Interviewer: The binder covers a surface of EspC, an excreted virulence factor from Nocardia, made of helices and the loop between them. What does that surface offer?

Target: MSAEDVAKWQKLAEQARAGEVYLDDEAVARECLKACGDRITSLEQMLAQVFRTKTVSGFGDFVMADDLAKKFIEQGVDVEESIRQEIETVKNMQEVMRLSVSKLVGQDVDNAGNIKGTA

Starting 69-residue minibinder: DPNKELIKKYLYYKDLAKEMLSEFESNGVTKKSIEKYRKIVEDMKKNEGRFNAVYEEILEIIDNAEEKI

In silico complex, binder last:
């Protein structure tokens, strides 16, 4: 998942909030909404594990060991950012799908596809 | 899943780096240990460009250690 994908879905979500775009198939939109939710859950579980990639210890005192530890810390941050970028993209996809369902059923729905605020 | 593979590779490289540093510190730097870890790192370099900063630092440590044998 790339920064270009993040920007694309940010724009689509903005257009969906403005009523300018939506997926005109309720069954497909609901299917995608569920897939987005499942993917976000999976990515958030990966993100919880990434804590280990930022925890760098046990490199000892050999020559340049501290420099290497710093490189691993920096790389761990990069791994985390990669996952956060994908979460952002999927959250914007989820918003487009949620708003598509809302438009098609004529009522505001949550990320599970359930009617919000009136139920 | 590319993200799971990335995490797996990162953790493997981290454990390998700790192993190398521990060996150099505990047992001293030898021609044999230099050859072992240089080969491993060169293979890592072929497989993943994302970790280049890590490879270069490991190779710098190896080169520095070899000069002092």
């Amino acid at each position: 998942m790339s920064a270009e994908d993040v920007a694309k879905w940010q724009k689509l979500a903005e257009q969906a909030r403005a009523g300018e775009v939506y997926l005109d198939d309720e069954a497909v939109a609901r299917e995608c909404l569920k897939a987005c939710g499942d993917r976000i859950t999976s990515l958030e579980q990966m993100l919880a594990q990434v804590f280990r990639t930022k925890t760098v210890s046990g490199f000892g005192d050999f020559v340049m060991a501290d420099d290497l530890a710093k490189k691993f810390i920096e790389q761990g941050v990069d791994v985390e950012e990669s996952i956060r970028q994908e979460i952002e993209t999927v959250k914007n996809m989820q918003e487009v799908m949620r708003l598509s369902v809302s438009k098609l059923v004529g009522q505001d729905v949550d990320n599970a596809g359930n009617i919000k605020g009136t139920a | 899943d590319p993200n799971k593979e990335l995490i797996k590779k990162y953790l493997y490289y981290k454990d390998l780096a700790k192993e190398m540093l521990s060996e150099f510190e505990s047992n001293g730097v030898t021609k044999k240990s230099i050859e072992k870890y240089r080969k491993i790192v060169e293979d890592m370099k072929k497989n993943e460009g994302r970790f280049n900063a890590v490879y270069e630092e490991i190779l710098e440590i190896i080169d520095n250690a070899e000069e002092k044998i």

Designer: The target's helices present M46, V50, L68, F72, V79 and I83, while its loop carries F59, D61 and F62. Every structure and binding effect here is computed, not measured.

Interviewer: The starting design is our first parent. Binder E25 hydrogen-bonds to target D61's backbone, near its negative charge, and binder F51 touches target Q75. Should E25->K with F51->H be considered a gain-of-binding mutant?

Designer: No, it is predicted to lose heavily. No reliable bound arrangement emerges, so contacts cannot assign blame.

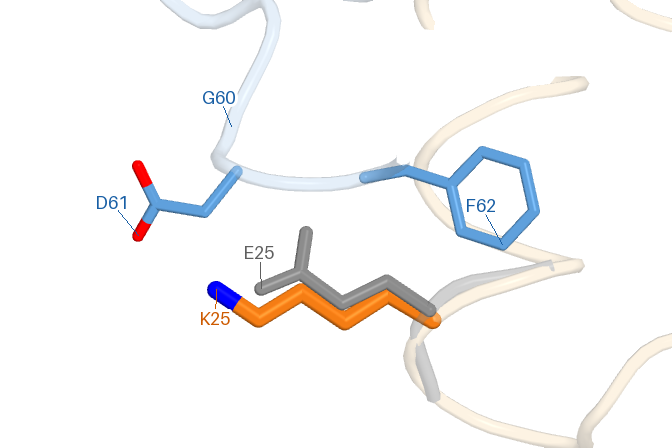
E25->K overlaid on the parent's pose near target D61 and F62, with the old side chain gray, the new orange and target residues blue. Throughout, dashed lines are the polar contacts of just the one model drawn; some don't hold up in repeat predictions, and the text doesn't count them.

Interviewer: Binder K18 and L21 rest on target F59, with L21 also against F62. Do K18->R and L21->F impair binding?

Designer: Yes, predicted binding is impaired. The phenylalanine additionally reaches target L68, but binder E25 loses its hydrogen bond. The ring may displace the target loop.

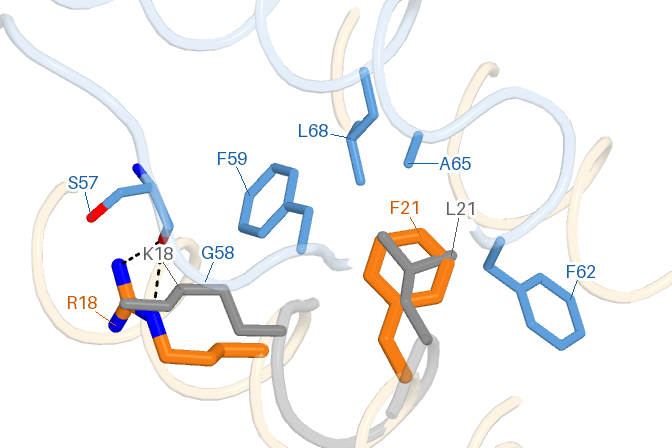
K18->R and L21->F beside target F59, F62 and L68.

Interviewer: In the third helix, binder E57 lies near target D67, a like charge, and binder A65 touches target F62. Predict the consequence of E57->R with A65->R.

Designer: Probably much weaker engagement. The arginine at 57 forms a salt bridge with D67, but binder positions 24 and 65 leave F62. Charge pairing apparently cannot offset disturbed loop packing.

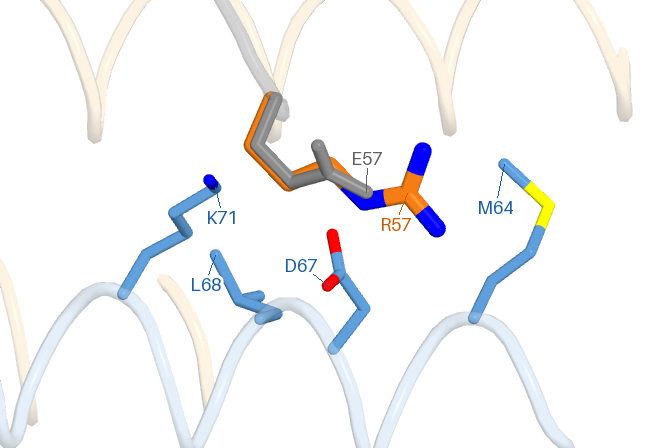
E57->R beside target D67, L68 and K71.

Interviewer: Binder K4 leans on target M46. Is K4->R a gain when paired with A65->G, at that F62 contact?

Designer: No, predicted binding is neutral. The arginine adds a hydrogen bond to target S42, and the glycine leaves F62. That alanine contact seems expendable.

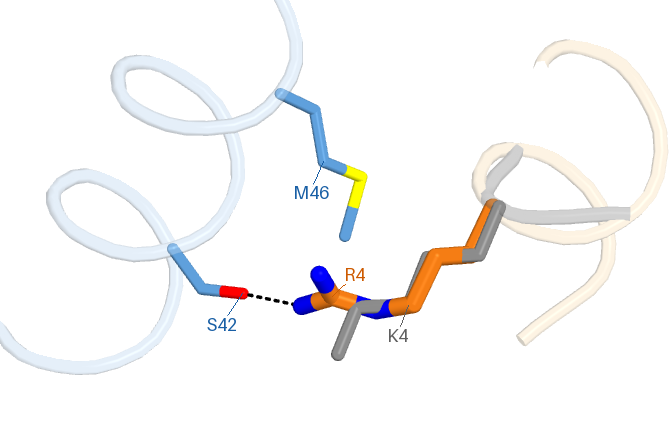
K4->R beside target S42 and M46.

Interviewer: Binder F24 and V29 both meet target F62. Do F24->W and V29->F impair binding?

Designer: Yes, the model expects weaker binding. The new phenylalanine reaches F62, but the tryptophan and binder I61 and A65 lose it. Extra bulk probably crowds this cluster.

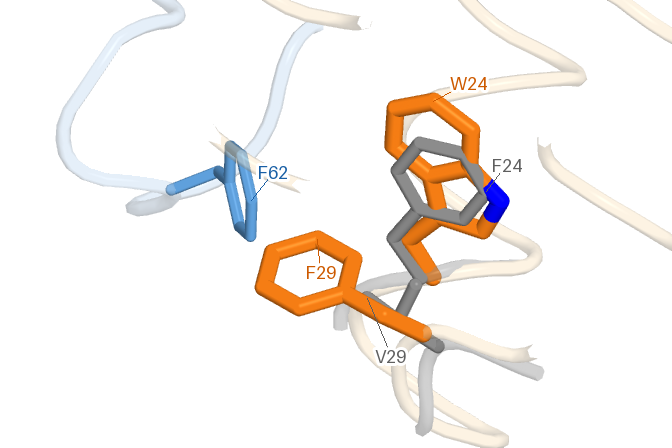
F24->W and V29->F around target F62.

Interviewer: Binder R50 forms a salt bridge with target D78, and binder E57 contacts target D67, L68 and K71. What do you predict for R50->K with E57->A?

Designer: Probably no change in engagement. The lysine makes a backbone hydrogen bond to target Q75, and the alanine keeps only K71. Relieving repulsion might balance the lost bridge.

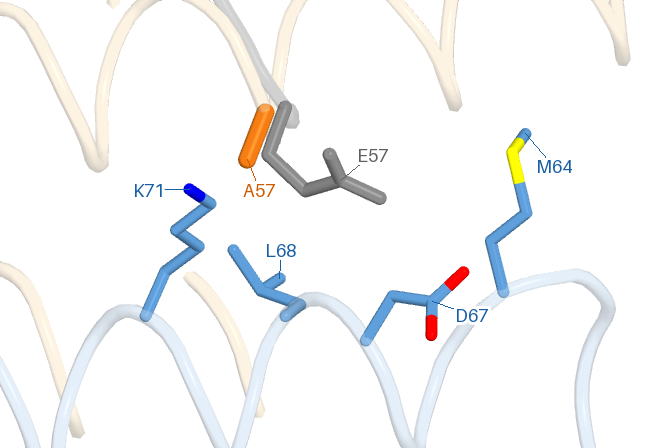
E57->A beside target D67, L68 and K71.

Interviewer: Binder N3 hydrogen-bonds to target E86, and binder I7 sits among target M46, V50 and I83. Should N3->V with I7->V count as a gain?

Designer: Yes, it gains predicted binding and becomes the parent. V3 contacts target L43, I83 and E86, V7 keeps the isoleucine's partners, and binder Y10 reaches target V79. Compact nonpolar side chains may seat the helix better, though neither earns credit alone.

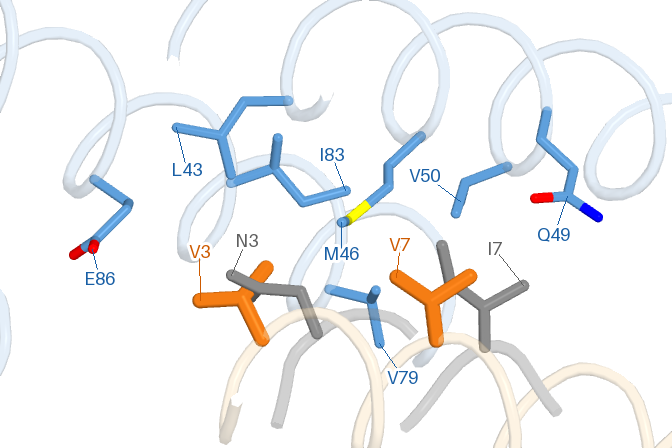
N3->V and I7->V among target L43, M46, V50 and I83.

Interviewer: Binder E25 bonds to target D61, and binder R50 to target D78 and S82. Do E25->Y and R50->L impair binding?

Designer: Yes, severely, in the prediction. The tyrosine only grazes target F62, and the leucine target Q75. Losing both polar anchors is a plausible cause.

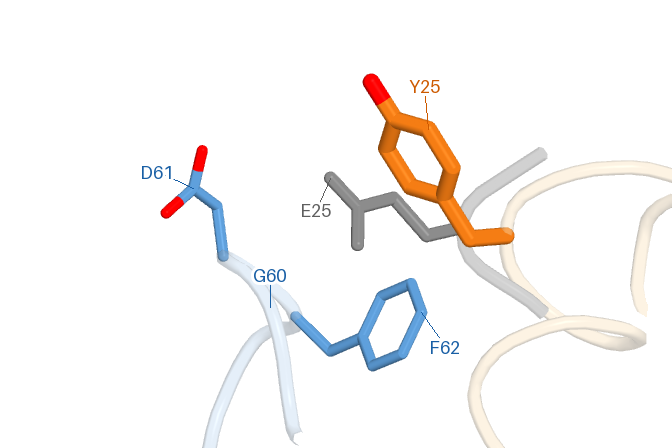
E25->Y beside target D61 and F62.

Interviewer: Binder L6 covers target V79, and binder V29 touches target F62. Predict the effect of L6->A with V29->A.

Designer: Probably weaker engagement. Neither alanine holds a contact, presumably because a methyl group is too short.

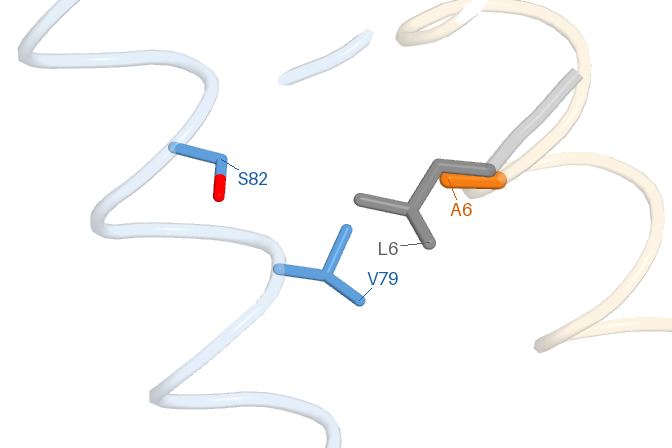
L6->A near target V79 and S82.

Interviewer: Binder V3 nestles against target L43 and I83, and binder F51 against target Q75. Is V3->L with F51->Q a gain?

Designer: No, the predicted loss is large, with no dependable docking. Both F51 replacements coincide with this result, suggesting its ring matters, though neither comes alone.

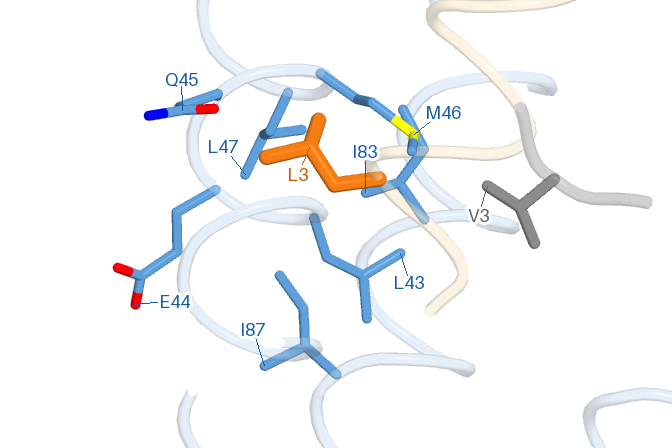
V3->L overlaid on the parent's pose near target L43, M46 and I83.

Interviewer: Binder P2 has no lasting target contact, while binder I61 meets target F62, M64 and L68. Do P2->V and I61->A impair binding?

Designer: Yes, modelled binding falls sharply. The valine makes no steady contact either, and the alanine keeps only M64, probably leaving a hydrophobic gap.

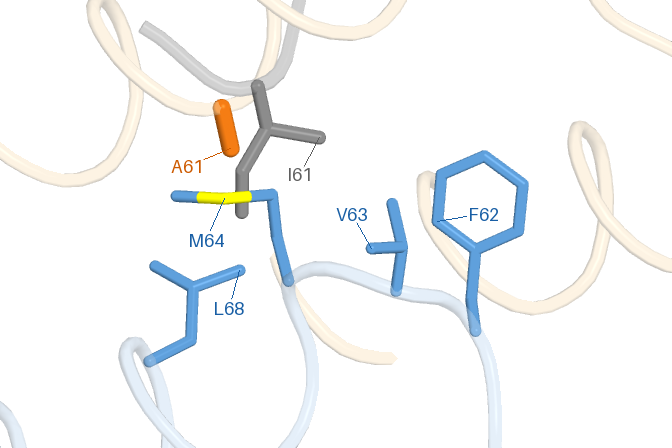
I61->A beside target F62, M64 and L68.

Interviewer: Binder L6 touches target V79, and binder A17 faces target F72. What should L6->Q with A17->L do?

Designer: Probably weaken engagement greatly. The glutamine skims target S82 and the leucine adds target F59, but binder V3 and V7 lose target I83. The larger residue at 17 may wedge the helix away.

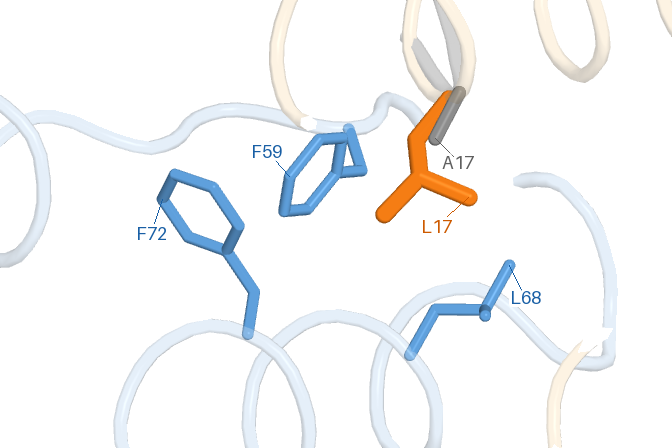
A17->L among target F59, L68 and F72.

Interviewer: Binder L11 lies on target Q49 and T53, and binder F24 on target F62. Should L11->K with F24->P be considered a gain?

Designer: No, it is expected to lose heavily, and no convincing complex forms. Proline could disrupt the binder's helix while removing an aromatic contact.

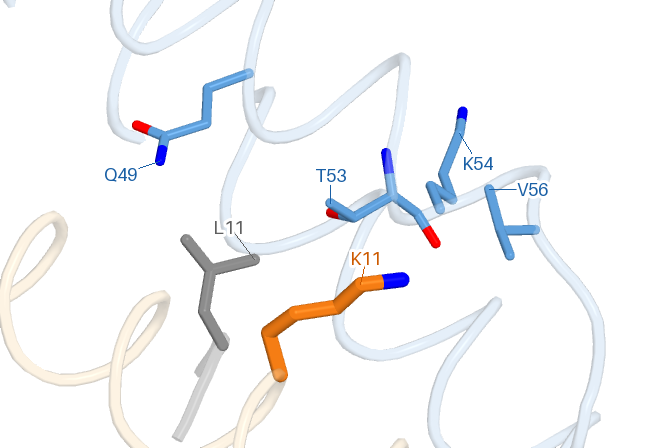
L11->K overlaid on the parent's pose near target Q49, T53 and K54.

Interviewer: Binder L21 fits among target F59, F62, A65 and L68, and binder I58 touches L68 too. Do L21->Y and I58->V impair binding?

Designer: Yes, predicted binding is badly impaired. The valine keeps L68, but the tyrosine loses target A65, and binder E25's hydrogen bond disappears, as with L21->F. The site seems too tight for a ring.

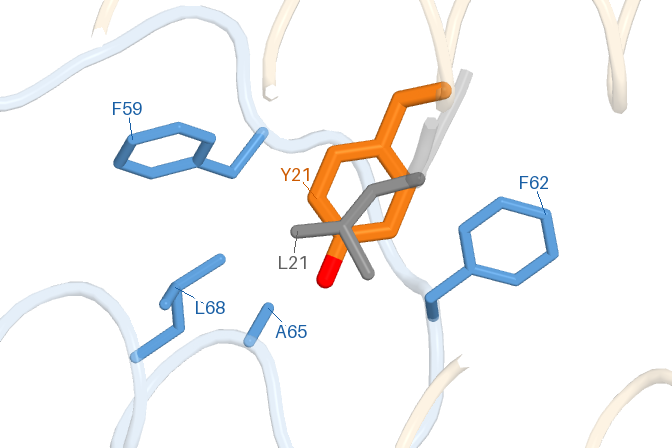
L21->Y among target F59, F62, A65 and L68.

Interviewer: Binder Y13 rests on target F72. Predict the consequence of Y13->N with L6->A, at the V79 contact.

Designer: Probably no change in engagement. The asparagine still meets F72, while the alanine just brushes V79. Since L6->A is tolerated here, V29->A is the likelier culprit in their earlier pairing.

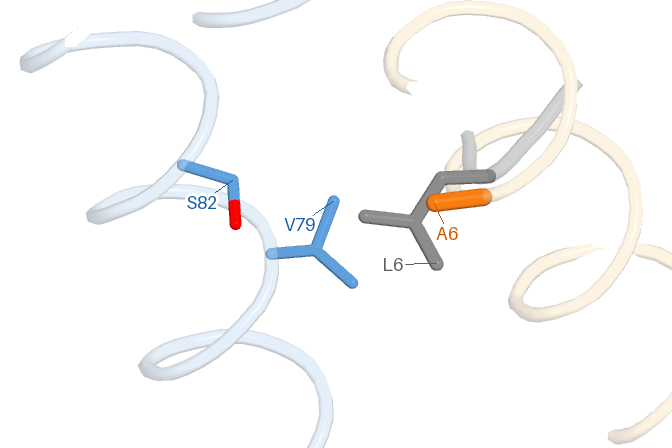
L6->A beside target V79 and S82.

Interviewer: Binder K14 lies across target F59 and F72 and bonds to target T53's backbone, while binder E25 bonds beside target D61's charge. Is K14->W with E25->Q a gain?

Designer: Yes, it gains predicted binding and is the new parent. W14 packs against T53, F59 and F72, and binder Y10 now hydrogen-bonds to T53. Q25 keeps the D61 backbone bond without the like charge. Aromatic packing and reduced repulsion may both contribute.

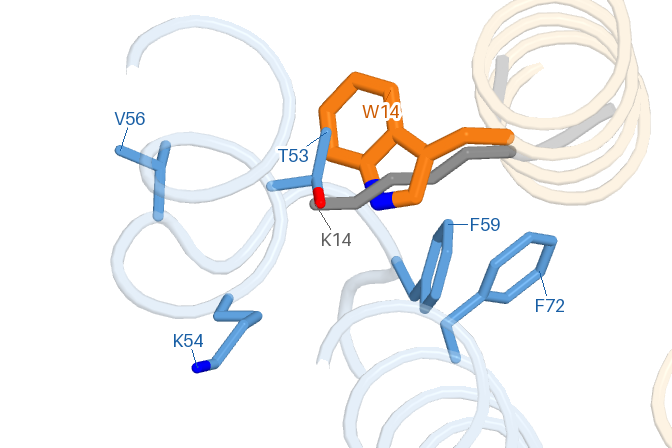
K14->W among target T53, F59 and F72.

Interviewer: Binder K4 contacts target M46, and binder L6 target V79. Do K4->E and L6->Q impair binding?

Designer: Yes, computed binding is weaker. The glutamate pairs with target R39 and the glutamine bonds to target S82, but binder R50 releases target D78. The new polar contacts apparently don't repay the lost bridge and V79 packing.

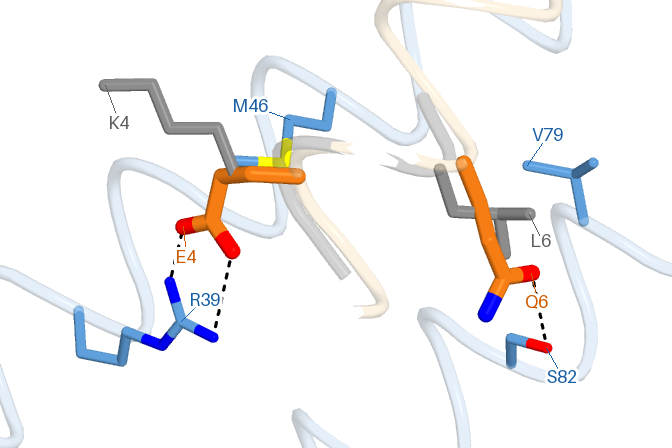
K4->E and L6->Q near target R39, M46, V79 and S82.

Interviewer: Binder E60 touches target M64, and binder I61 spans target F62, M64 and L68. Predict the outcome of E60->K with I61->V.

Designer: Probably no change in engagement. The lysine hardly reaches M64, while the valine keeps F62 and M64. Unlike alanine, valine seems large enough.

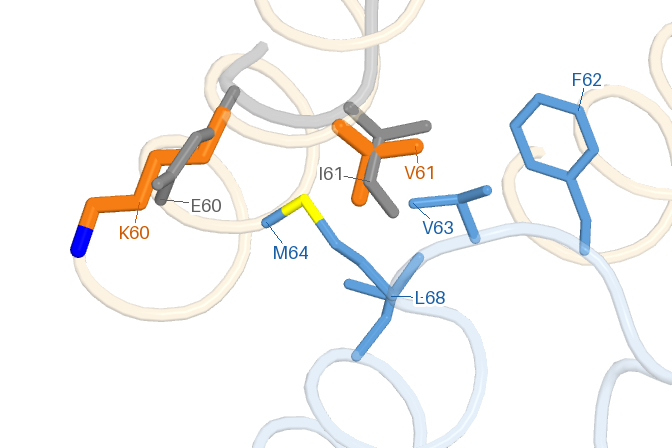
E60->K and I61->V near target F62, M64 and L68.

Interviewer: Binder V7 sits among target M46, V50 and I83, and binder F24 against target F62. Should V7->I with F24->V count as a gain?

Designer: No, a large loss is predicted, with no trustworthy bound structure. Isoleucine fits at 7 in the starting design, so suspicion falls more on F24->V.

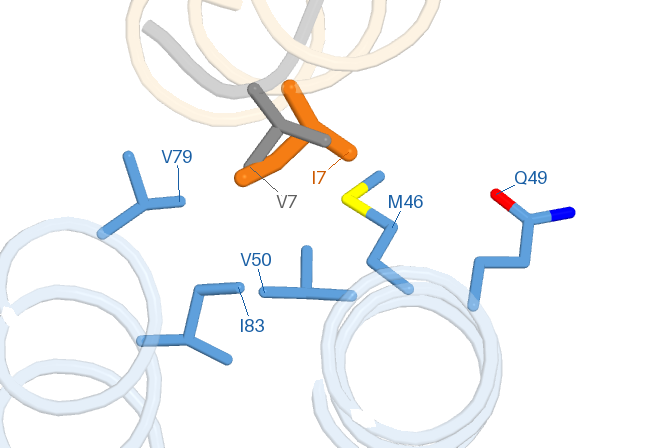
V7->I near target M46, V50 and I83.

Interviewer: Which design is best overall?

Designer: The one carrying N3->V, I7->V, K14->W and E25->Q, with a confidently modelled interface and far better predicted binding than the start.

Final sequence: DPVKELVKKYLYYWDLAKEMLSEFQSNGVTKKSIEKYRKIVEDMKKNEGRFNAVYEEILEIIDNAEEKI

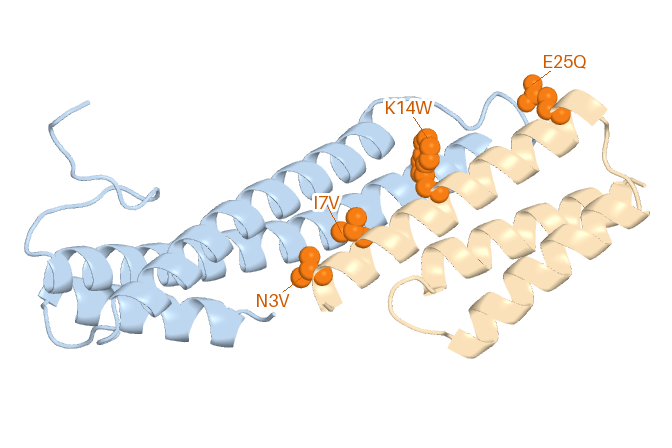
The whole final complex, with the target pale blue, the binder pale orange and the changed side chains as orange spheres.

Interviewer: What does this target want from a binder?

Designer: Replacements come in pairs, so single-position lessons are inferences. The predictions favor nonpolar side chains of the right size: valines at binder positions 3 and 7 against target I83, and tryptophan at 14 against target F59 and F72, with binder Y10 alongside. Around target F62, they favor binder L21, F24 and V29, with isoleucine or valine at 61. They also favor neutral glutamine at binder 25 for target D61's backbone, and keeping binder F51 against target Q75. Binder R50 suits target D78, though lysine is tolerated alongside E57->A.

They disfavor extra bulk at binder positions 17, 21 and 65, glutamine at 6, alanine at 29 or 61, and each replacement tried for F24 or F51. Above all, they discourage adding a salt bridge at the expense of hydrophobic packing.